# A nanobody against a bacterial SRP54-type GTP-binding domain protein

The target was a bacterial SRP54-type GTP-binding domain-containing protein.

Target sequence: MVKYFLQNIKVVSDWSKGRYHVFVGITGQGKSSSLVKLASHLVIKEKKKIAIVSCDTYKVGASEQLKIFSQILNVPFACIKSASQWSALEQKLKHYDRVLVDLPGKSLKTPSEVDLLFRFIPPFASKSVHYVQSILSKDQEAFEVARRFQQIGFHDVIFTHLDEAHHFGLLYNFQKEFGVPLHSFGTGSKVPEDYEPATKERVVDLIFKLTERKSHGISATAF

Starting nanobody, numbered sequentially along the chain: QVQLVQSGGGLVQAGGSLRLSCAASVRLSSIRLMGWYRQAPGKQRELVADITRYGSINYADSGKGRFTISRDNAKNTVYLQMNRLKPEDTAVYYCHAGYSGRYPSDAWGQGTQVTVSS

Structure prediction before any mutation:
Amino acid sequence: MVKYFLQNIKVVSDWSKGRYHVFVGITGQGKSSSLVKLASHLVIKEKKKIAIVSCDTYKVGASEQLKIFSQILNVPFACIKSASQWSALEQKLKHYDRVLVDLPGKSLKTPSEVDLLFRFIPPFASKSVHYVQSILSKDQEAFEVARRFQQIGFHDVIFTHLDEAHHFGLLYNFQKEFGVPLHSFGTGSKVPEDYEPATKERVVDLIFKLTERKSHGISATAF
Amino acid sequence: QVQLVQSGGGLVQAGGSLRLSCAASVRLSSIRLMGWYRQAPGKQRELVADITRYGSINYADSGKGRFTISRDNAKNTVYLQMNRLKPEDTAVYYCHAGYSGRYPSDAWGQGTQVTVSS
Repeated sequence: MVKYFLQNIKVVSDWSKGRYHVFVGITGQGKSSSLVKLASHLVIKEKKKIAIVSCDTYKVGASEQLKIFSQILNVPFACIKSASQWSALEQKLKHYDRVLVDLPGKSLKTPSEVDLLFRFIPPFASKSVHYVQSILSKDQEAFEVARRFQQIGFHDVIFTHLDEAHHFGLLYNFQKEFGVPLHSFGTGSKVPEDYEPATKERVVDLIFKLTERKSHGISATAF
Repeated sequence: QVQLVQSGGGLVQAGGSLRLSCAASVRLSSIRLMGWYRQAPGKQRELVADITRYGSINYADSGKGRFTISRDNAKNTVYLQMNRLKPEDTAVYYCHAGYSGRYPSDAWGQGTQVTVSS
């Protein structure tokens, strides 16, 4: 059982790899908090020069929380409203090691929402697209939303709200369904402390705390 | 991997027209976003136009009203029709295919020179 999971669990080998880090997902999944946690780690622990970009096309105040965090971190913040702004912005940011991009939290129920969001993905080859998923979602709801985000495409998945969870089967079931590696885990409200890279050992530990059986909640459908 | 092969371009007098073509190695219906960028000497690469799989079109201000992007799914080809060309349109033009889950990195054409003489 454990050996099977270790063989079938994929995690990213370098969670800070790539110049652009693009965060996608619907509202309420912890997308912006995951961005801020990675940004804080890159600045504080890795001493990287980073910038934060918000793509705020619908709500004037939606990027304000990210701007406040960027001021706390002492890093540049930019808001773009059109895909045509990327070339000029890239030139301004060429000396920065990483650029973290927060896309709008759209549900992608319509082709026009998909087209809009896709145009905001930087047209540069060096990028990682992170799909942000709360562990608290029911499997079928999580799968339906993630299938819509496959139209955008994502390279890995960040799971959030692990501190609130009793069941961790979605860590395995999501990966089985979509075939993407796990990137990192949001484990609480504290920035940057409640954030960790995904490891195979950590995933197994979370799932198999159910050798205590009643506290873990792994279902047979997880296989 | 998506490969993009460009054709067209060349030297044209101001006021003239050119059509750029970009053939994809895969079906266009599997590519979410196709577009054209250009880069003039000493300048950065800038968006000219893009078109989605569903036919939604976006034009940059520099070519709006003069340039037309279109697609032919049967030929796996995207076109940029450029009319009333000006010397400031002189640049290398690049075809772009946006990444997707099926094609996880962006693809770029080899570039084609457009030169507009006065």

Every structure and effect described here was computed, and none rests on a binding measurement.

## Tyrosine in place of Leu33

With tyrosine in place of Leu33, the binder's predicted hold on the target loosened sharply. In CDR1 of the starting baseline, leucine lay against the target's helical residues Phe118 and Arg119. The variant could not be placed reliably, so the cause remained uncertain, although a rigid phenol ring may have been too bulky there.

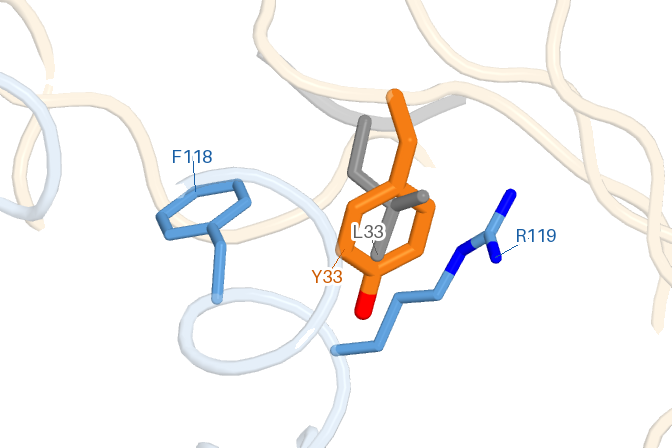
Tyrosine (orange) in place of the binder's Leu33 (gray), with target residues Phe118 and Arg119 (blue). These views use one predicted model apiece and draw its polar contacts as dashes; the description keeps to bonds found in a majority of the models.

## Serine in place of Asn58

When serine was introduced in place of Asn58, computed binding stayed about the same. Both side chains rested against the target's Arg119, suggesting that this CDR2 contact did not need the amide. Asn58 was retained.

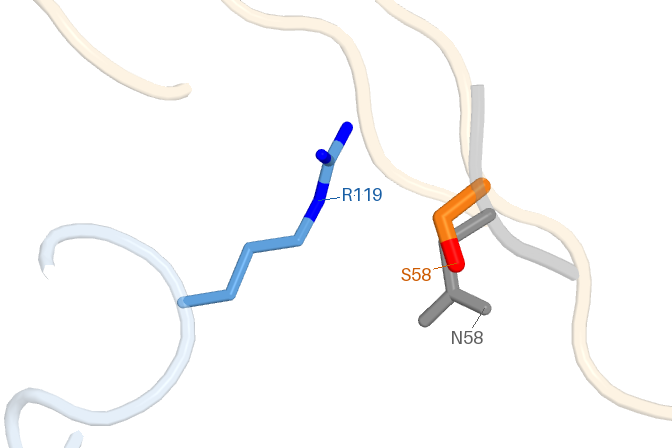
Serine in place of Asn58, with the target's Arg119.

## Lysine in place of Ser105

The variant with lysine in place of Ser105 was predicted to bind more strongly than the baseline. Neither residue made a persistent contact with the target, so the contacts did not explain the gain. An effect on CDR3 conformation was possible but unproven. This design became the baseline.

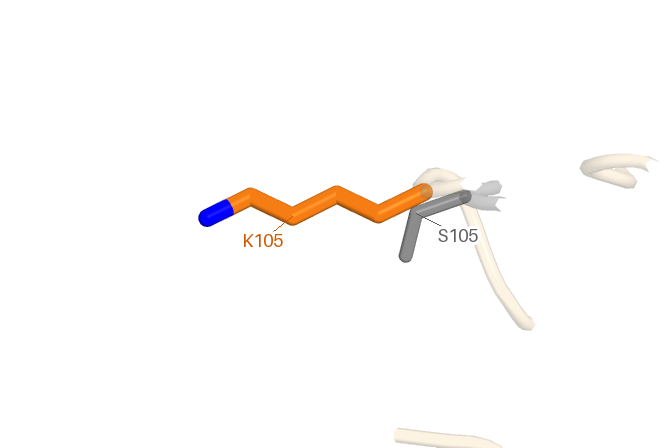
Lysine in place of Ser105, with no target residue near enough to be drawn.

## Leucine in place of Arg32

With leucine in place of Arg32 in CDR1, the modelled hold loosened. Arginine had touched the target's Phe118, Gln151 and Ile152 and hydrogen-bonded to the backbone of Gln150 and Gln151. Leucine kept the packing and reached Val114, but could form no side-chain hydrogen bond.

Elsewhere, the binder's Tyr54 gained contact with Asp115, while its Tyr99 lost contact with Phe118 and Ile121 and a hydrogen bond to the Ile152 backbone. The added nonpolar contact apparently did not repay these losses, and Arg32 stayed.

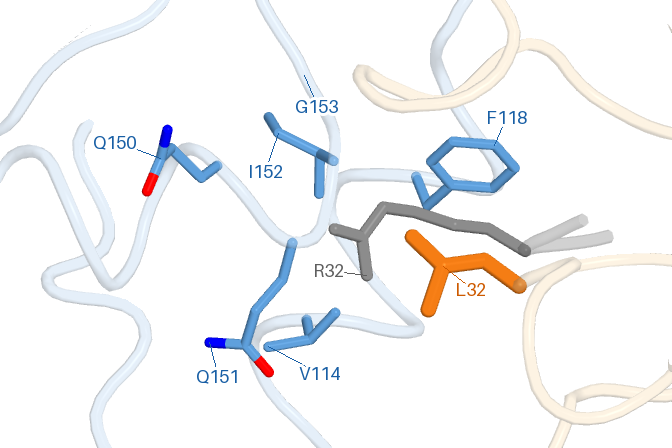
Leucine in place of Arg32, with target residues including Phe118, Gln150, Gln151 and Ile152.

## Aspartate in place of Gly98

When aspartate was introduced in place of Gly98, predicted binding weakened greatly. This CDR3 glycine only grazed the target's Phe118, and the variant yielded no dependable binding geometry. A carboxylate may have been hard to fit beside a nonpolar surface, or the loop may have needed glycine's backbone freedom.

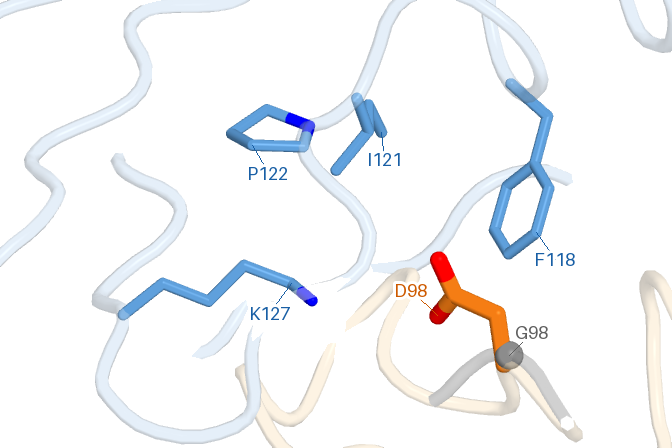
Aspartate in place of Gly98, overlaid on the earlier design's pose, with the target's Phe118, Ile121, Pro122 and Lys127.

## Lysine in place of Arg32

The variant with lysine in place of Arg32 was expected to bind more weakly than the baseline. Lysine still touched the target's Gln151 and Ile152 and bonded to the Gln151 backbone, but lost the Gln150 hydrogen bond and the packing on Phe118. Positive charge alone thus seemed insufficient without the flat, hydrogen-bonding guanidinium group. The change was not kept.

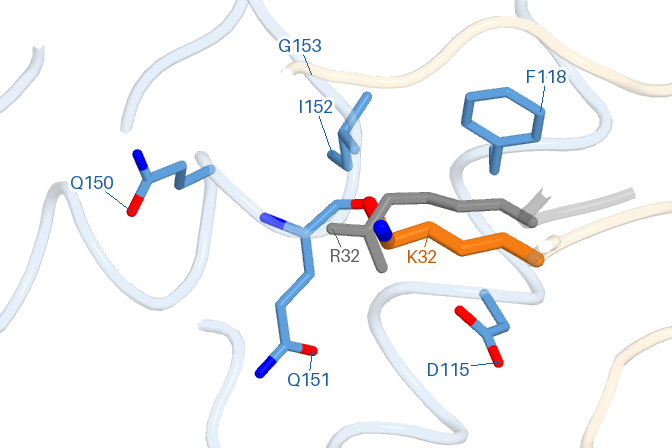
Lysine in place of Arg32, with target residues including Phe118, Gln150, Gln151 and Ile152.

## Lysine in place of Ser56

With lysine in place of Ser56, the computed hold loosened. This CDR2 serine had hydrogen-bonded to the target's Arg119 through both backbone and side chain, whereas lysine kept only the backbone bond. Losing the hydroxyl and bringing like charges together probably outweighed a new contact between the binder's Tyr99 and the target's Ile152. Ser56 remained.

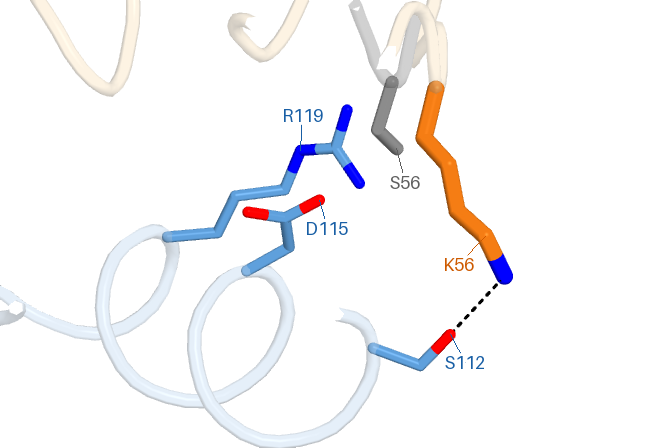
Lysine in place of Ser56, with the target's Ser112, Asp115 and Arg119.

## Histidine in place of Arg32

When histidine was introduced in place of Arg32, predicted binding improved. Histidine gave up arginine's contacts with the target's Gln150 to Ile152, stayed against Phe118 and hydrogen-bonded to Asp115. The binder's Gly101 now formed a backbone-to-backbone hydrogen bond with Gln151, its Ser100 met Phe118, and its Tyr54 reached Val114. Meanwhile Leu33 and Tyr99 left Phe118, and His96 left Pro123.

Like arginine, and unlike leucine or lysine, histidine offered a flat polar group. Its shorter reach may also have let CDR3 take over the bonding to the target backbone. This design became the baseline.

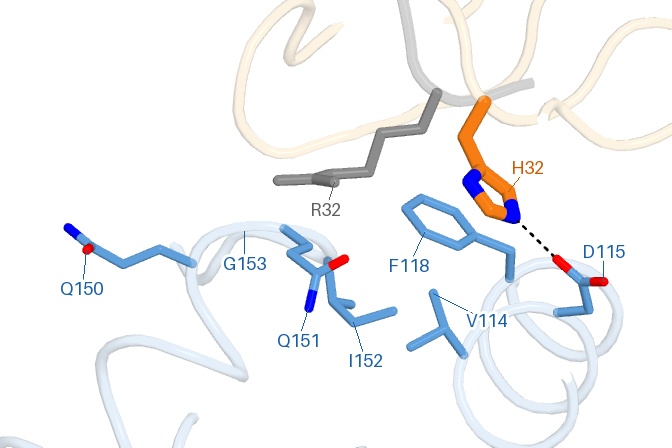
Histidine in place of Arg32, with target residues including Asp115, Phe118 and Gln151.

## Valine in place of Asp106

The variant with valine in place of Asp106 showed weaker modelled binding than the baseline. This CDR3 aspartate had lain against the target's Pro123 and formed a salt bridge with Lys127. Valine preserved only the proline contact, and the binder shifted.

Its Arg53 gained a salt bridge to Asp115 and its His32 bonded to the Gln151 backbone, but Thr52 lost its bond to Asp115, Asp50 its packing on Arg119, and Tyr54 its contact with Val114. The original salt bridge probably helped set the binder's position, and Asp106 was kept.

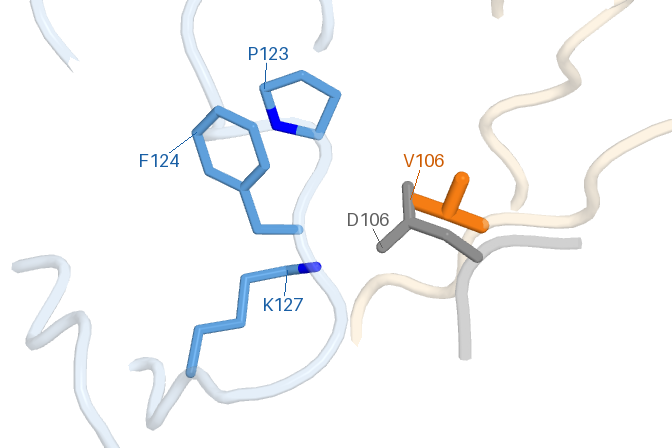
Valine in place of Asp106, with the target's Pro123, Phe124 and Lys127.

## Tyrosine in place of Ser100

With tyrosine in place of Ser100 in CDR3, the predicted hold loosened considerably. Serine had sat against the target's Phe118, but the larger ring lay against Gln150 and Gly153 instead. The binder's Tyr99 lost Ile121, its Tyr54 lost Val114, and its His32 traded Asp115 for the Gln151 backbone.

New contacts from Arg53 to the target's Asp115 and from His96 to Pro123 did not compensate. The site beside Phe118 appeared to suit a small residue, and Ser100 stayed.

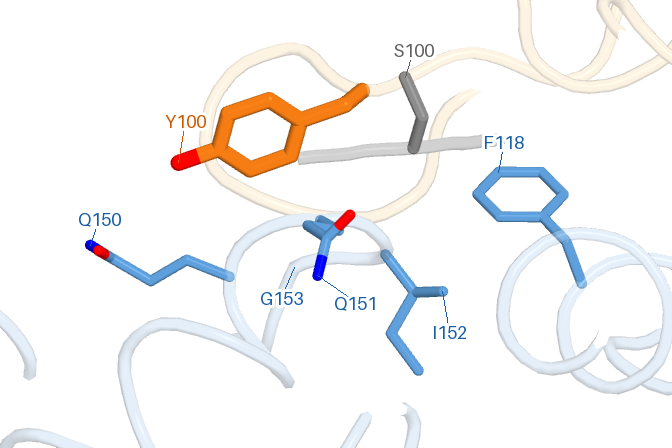
Tyrosine in place of Ser100, with target residues including Phe118, Gln150 and Gly153.

## Glutamate in place of Asp50

When glutamate was introduced in place of Asp50, computed binding weakened greatly. The CDR2 aspartate had packed against the target's Arg119 and formed a salt bridge with it, whereas glutamate merely brushed Arg119 and Ala83. The binder's Leu33 also lost Arg119, and its His32 lost the bond to Asp115. Since the charge was unchanged, the extra methylene presumably misplaced the carboxylate. Asp50 was retained.

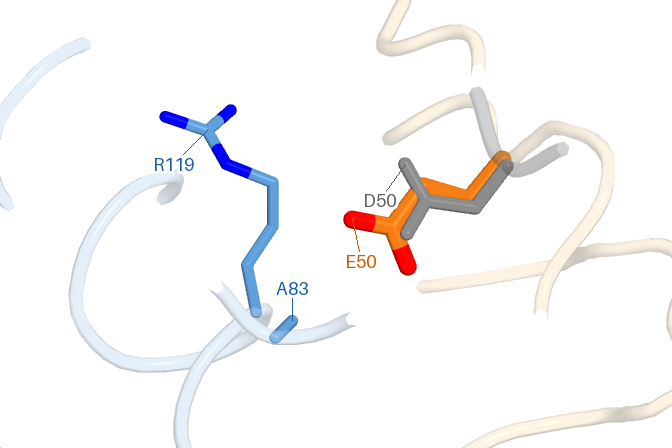
Glutamate in place of Asp50, with the target's Ala83 and Arg119.

## Aspartate in place of Tyr99

The variant with aspartate in place of Tyr99 was predicted to bind far more weakly than the baseline. This CDR3 tyrosine had nestled among the target's Ile121, Lys127, Val129, Gly153 and His155, hydrogen-bonding to the Gly153 backbone. Aspartate made only glancing contact with Phe118.

Although the binder's Leu33 regained Phe118, its Ser100 lost that contact, and Gly101 lost its backbone bonds to Gln151 and Ile152. The ring seemed both to fill a partly nonpolar site and to anchor the loop, and Tyr99 was kept.

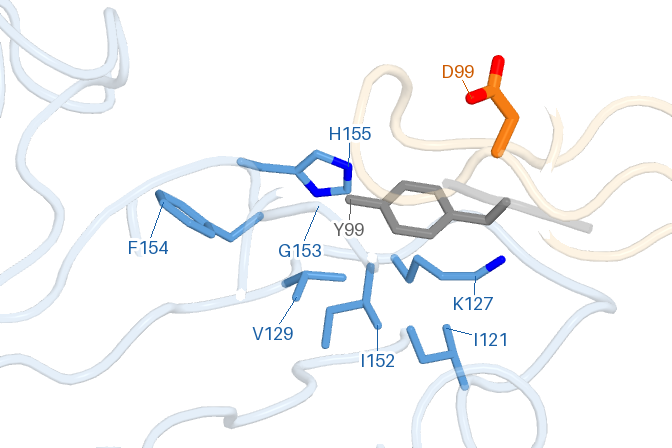
Aspartate in place of Tyr99, with target residues including Ile121, Lys127, Val129, Gly153 and His155.

## Leucine in place of Asp106

With leucine in place of Asp106, the expected hold loosened sharply, and no trustworthy arrangement of the complex emerged. Like valine, leucine could not replace the salt bridge to the target's Lys127. Its greater length may also have crowded Pro123, though that could not be established. The baseline stood.

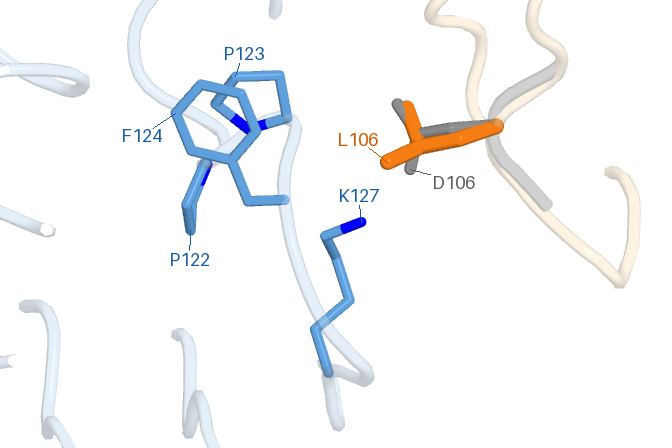
Leucine in place of Asp106, overlaid on the earlier design's pose, with the target's Pro122, Pro123, Phe124 and Lys127.

## Proline in place of Leu33

When proline was introduced in place of Leu33, modelled binding weakened greatly. Leucine had rested on the target's Arg119, while proline scarcely reached Phe118. The binder's Asp50 also lost its packing on Arg119, Ser100 left Phe118, and Gly101 lost its bond to Gln151. Taken with the tyrosine result, this suggested a site fitted to leucine's size and shape, with proline perhaps straining the backbone as well. Leu33 remained.

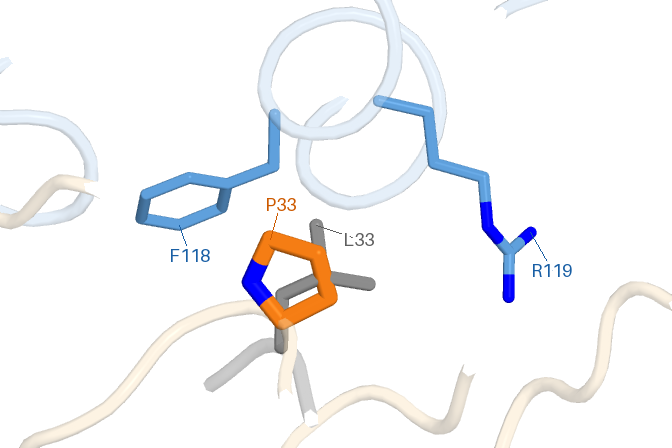
Proline in place of Leu33, with the target's Phe118 and Arg119.

## Isoleucine in place of Tyr54

The variant with isoleucine in place of Tyr54 showed predicted binding on par with the baseline. The CDR2 tyrosine had covered the target's Pro111, Val114 and Asp115. Isoleucine kept Pro111 and Asp115, while the binder's His32 lost its bond to Asp115. Neither the ring nor that bond appeared essential, and the change was not adopted.

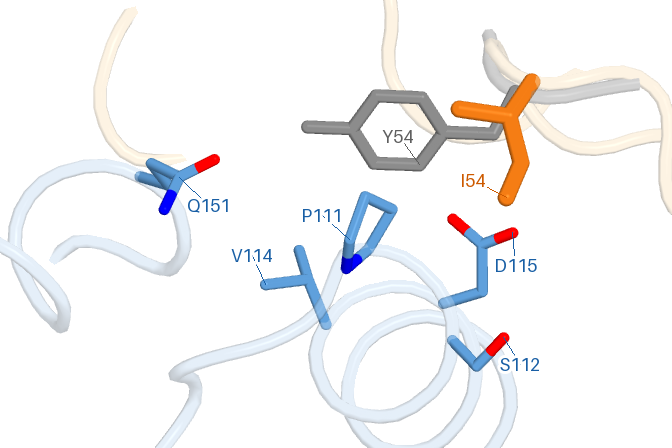
Isoleucine in place of Tyr54, with target residues including Pro111, Val114 and Asp115.

## Serine in place of Tyr54

With serine in place of Tyr54, the predicted hold tightened. Serine gave up the packing on the target's Pro111, Val114 and Asp115 and instead hydrogen-bonded to Asp115, which again lost its bond to the binder's His32. A short hydroxyl directed at the carboxylate seemed worth more than the packing offered by tyrosine or isoleucine. This design became the baseline.

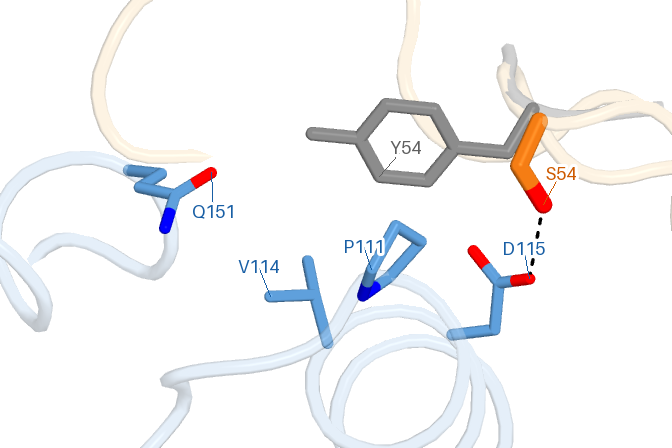
Serine in place of Tyr54, with the target's Pro111, Val114, Asp115 and Gln151.

## What the target wants from a binder

The best design carried histidine in place of Arg32, serine in place of Tyr54 and lysine in place of Ser105. Its interface was modelled with confidence, and its predicted binding was far stronger than that of the starting nanobody.

Final sequence: QVQLVQSGGGLVQAGGSLRLSCAASVRLSSIHLMGWYRQAPGKQRELVADITRSGSINYADSGKGRFTISRDNAKNTVYLQMNRLKPEDTAVYYCHAGYSGRYPKDAWGQGTQVTVSS

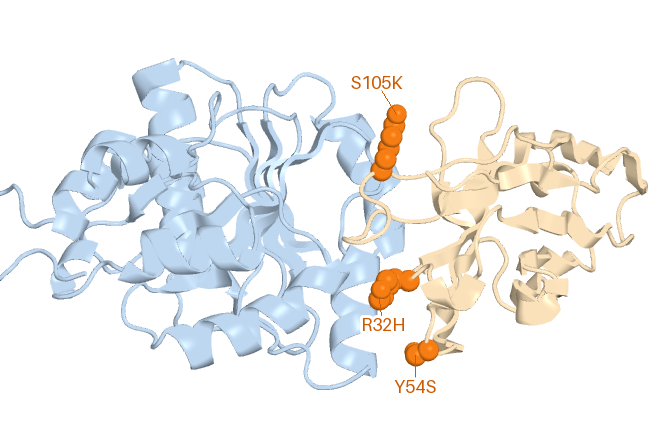
The final complex, with the target in pale blue, the binder in pale orange and the side chains that differ from the start as orange spheres.

Along the target helix bearing Asp115, Phe118 and Arg119, the predictions favored compact, precisely placed binder side chains. Arg119 was best served by the short carboxylate of Asp50, the hydroxyl of Ser56 and the aliphatic surface of Leu33. Asp115 accepted hydrogen bonds from Thr52 and Ser54, and Phe118 suited the flat ring of His32 and the small Ser100. Position 58 tolerated either asparagine or serine.

In CDR3, the predictions favored aromatic Tyr99 among the target's Ile121, Val129 and His155, acidic Asp106 opposite Lys127, glycine at 98 and, for unexplained reasons, lysine at 105. The Gly101 backbone paired with the target's Gln151 and Ile152. This contact went untested, as did the framework contacts from Tyr37, Gln44, Arg45 and Leu47.

The predictions argued against bulky rings at binder positions 33 and 100, proline at 33, leucine or lysine at 32, a longer acid at 50, positive charge at 56, aspartate at 98 or 99, and nonpolar replacements for Asp106.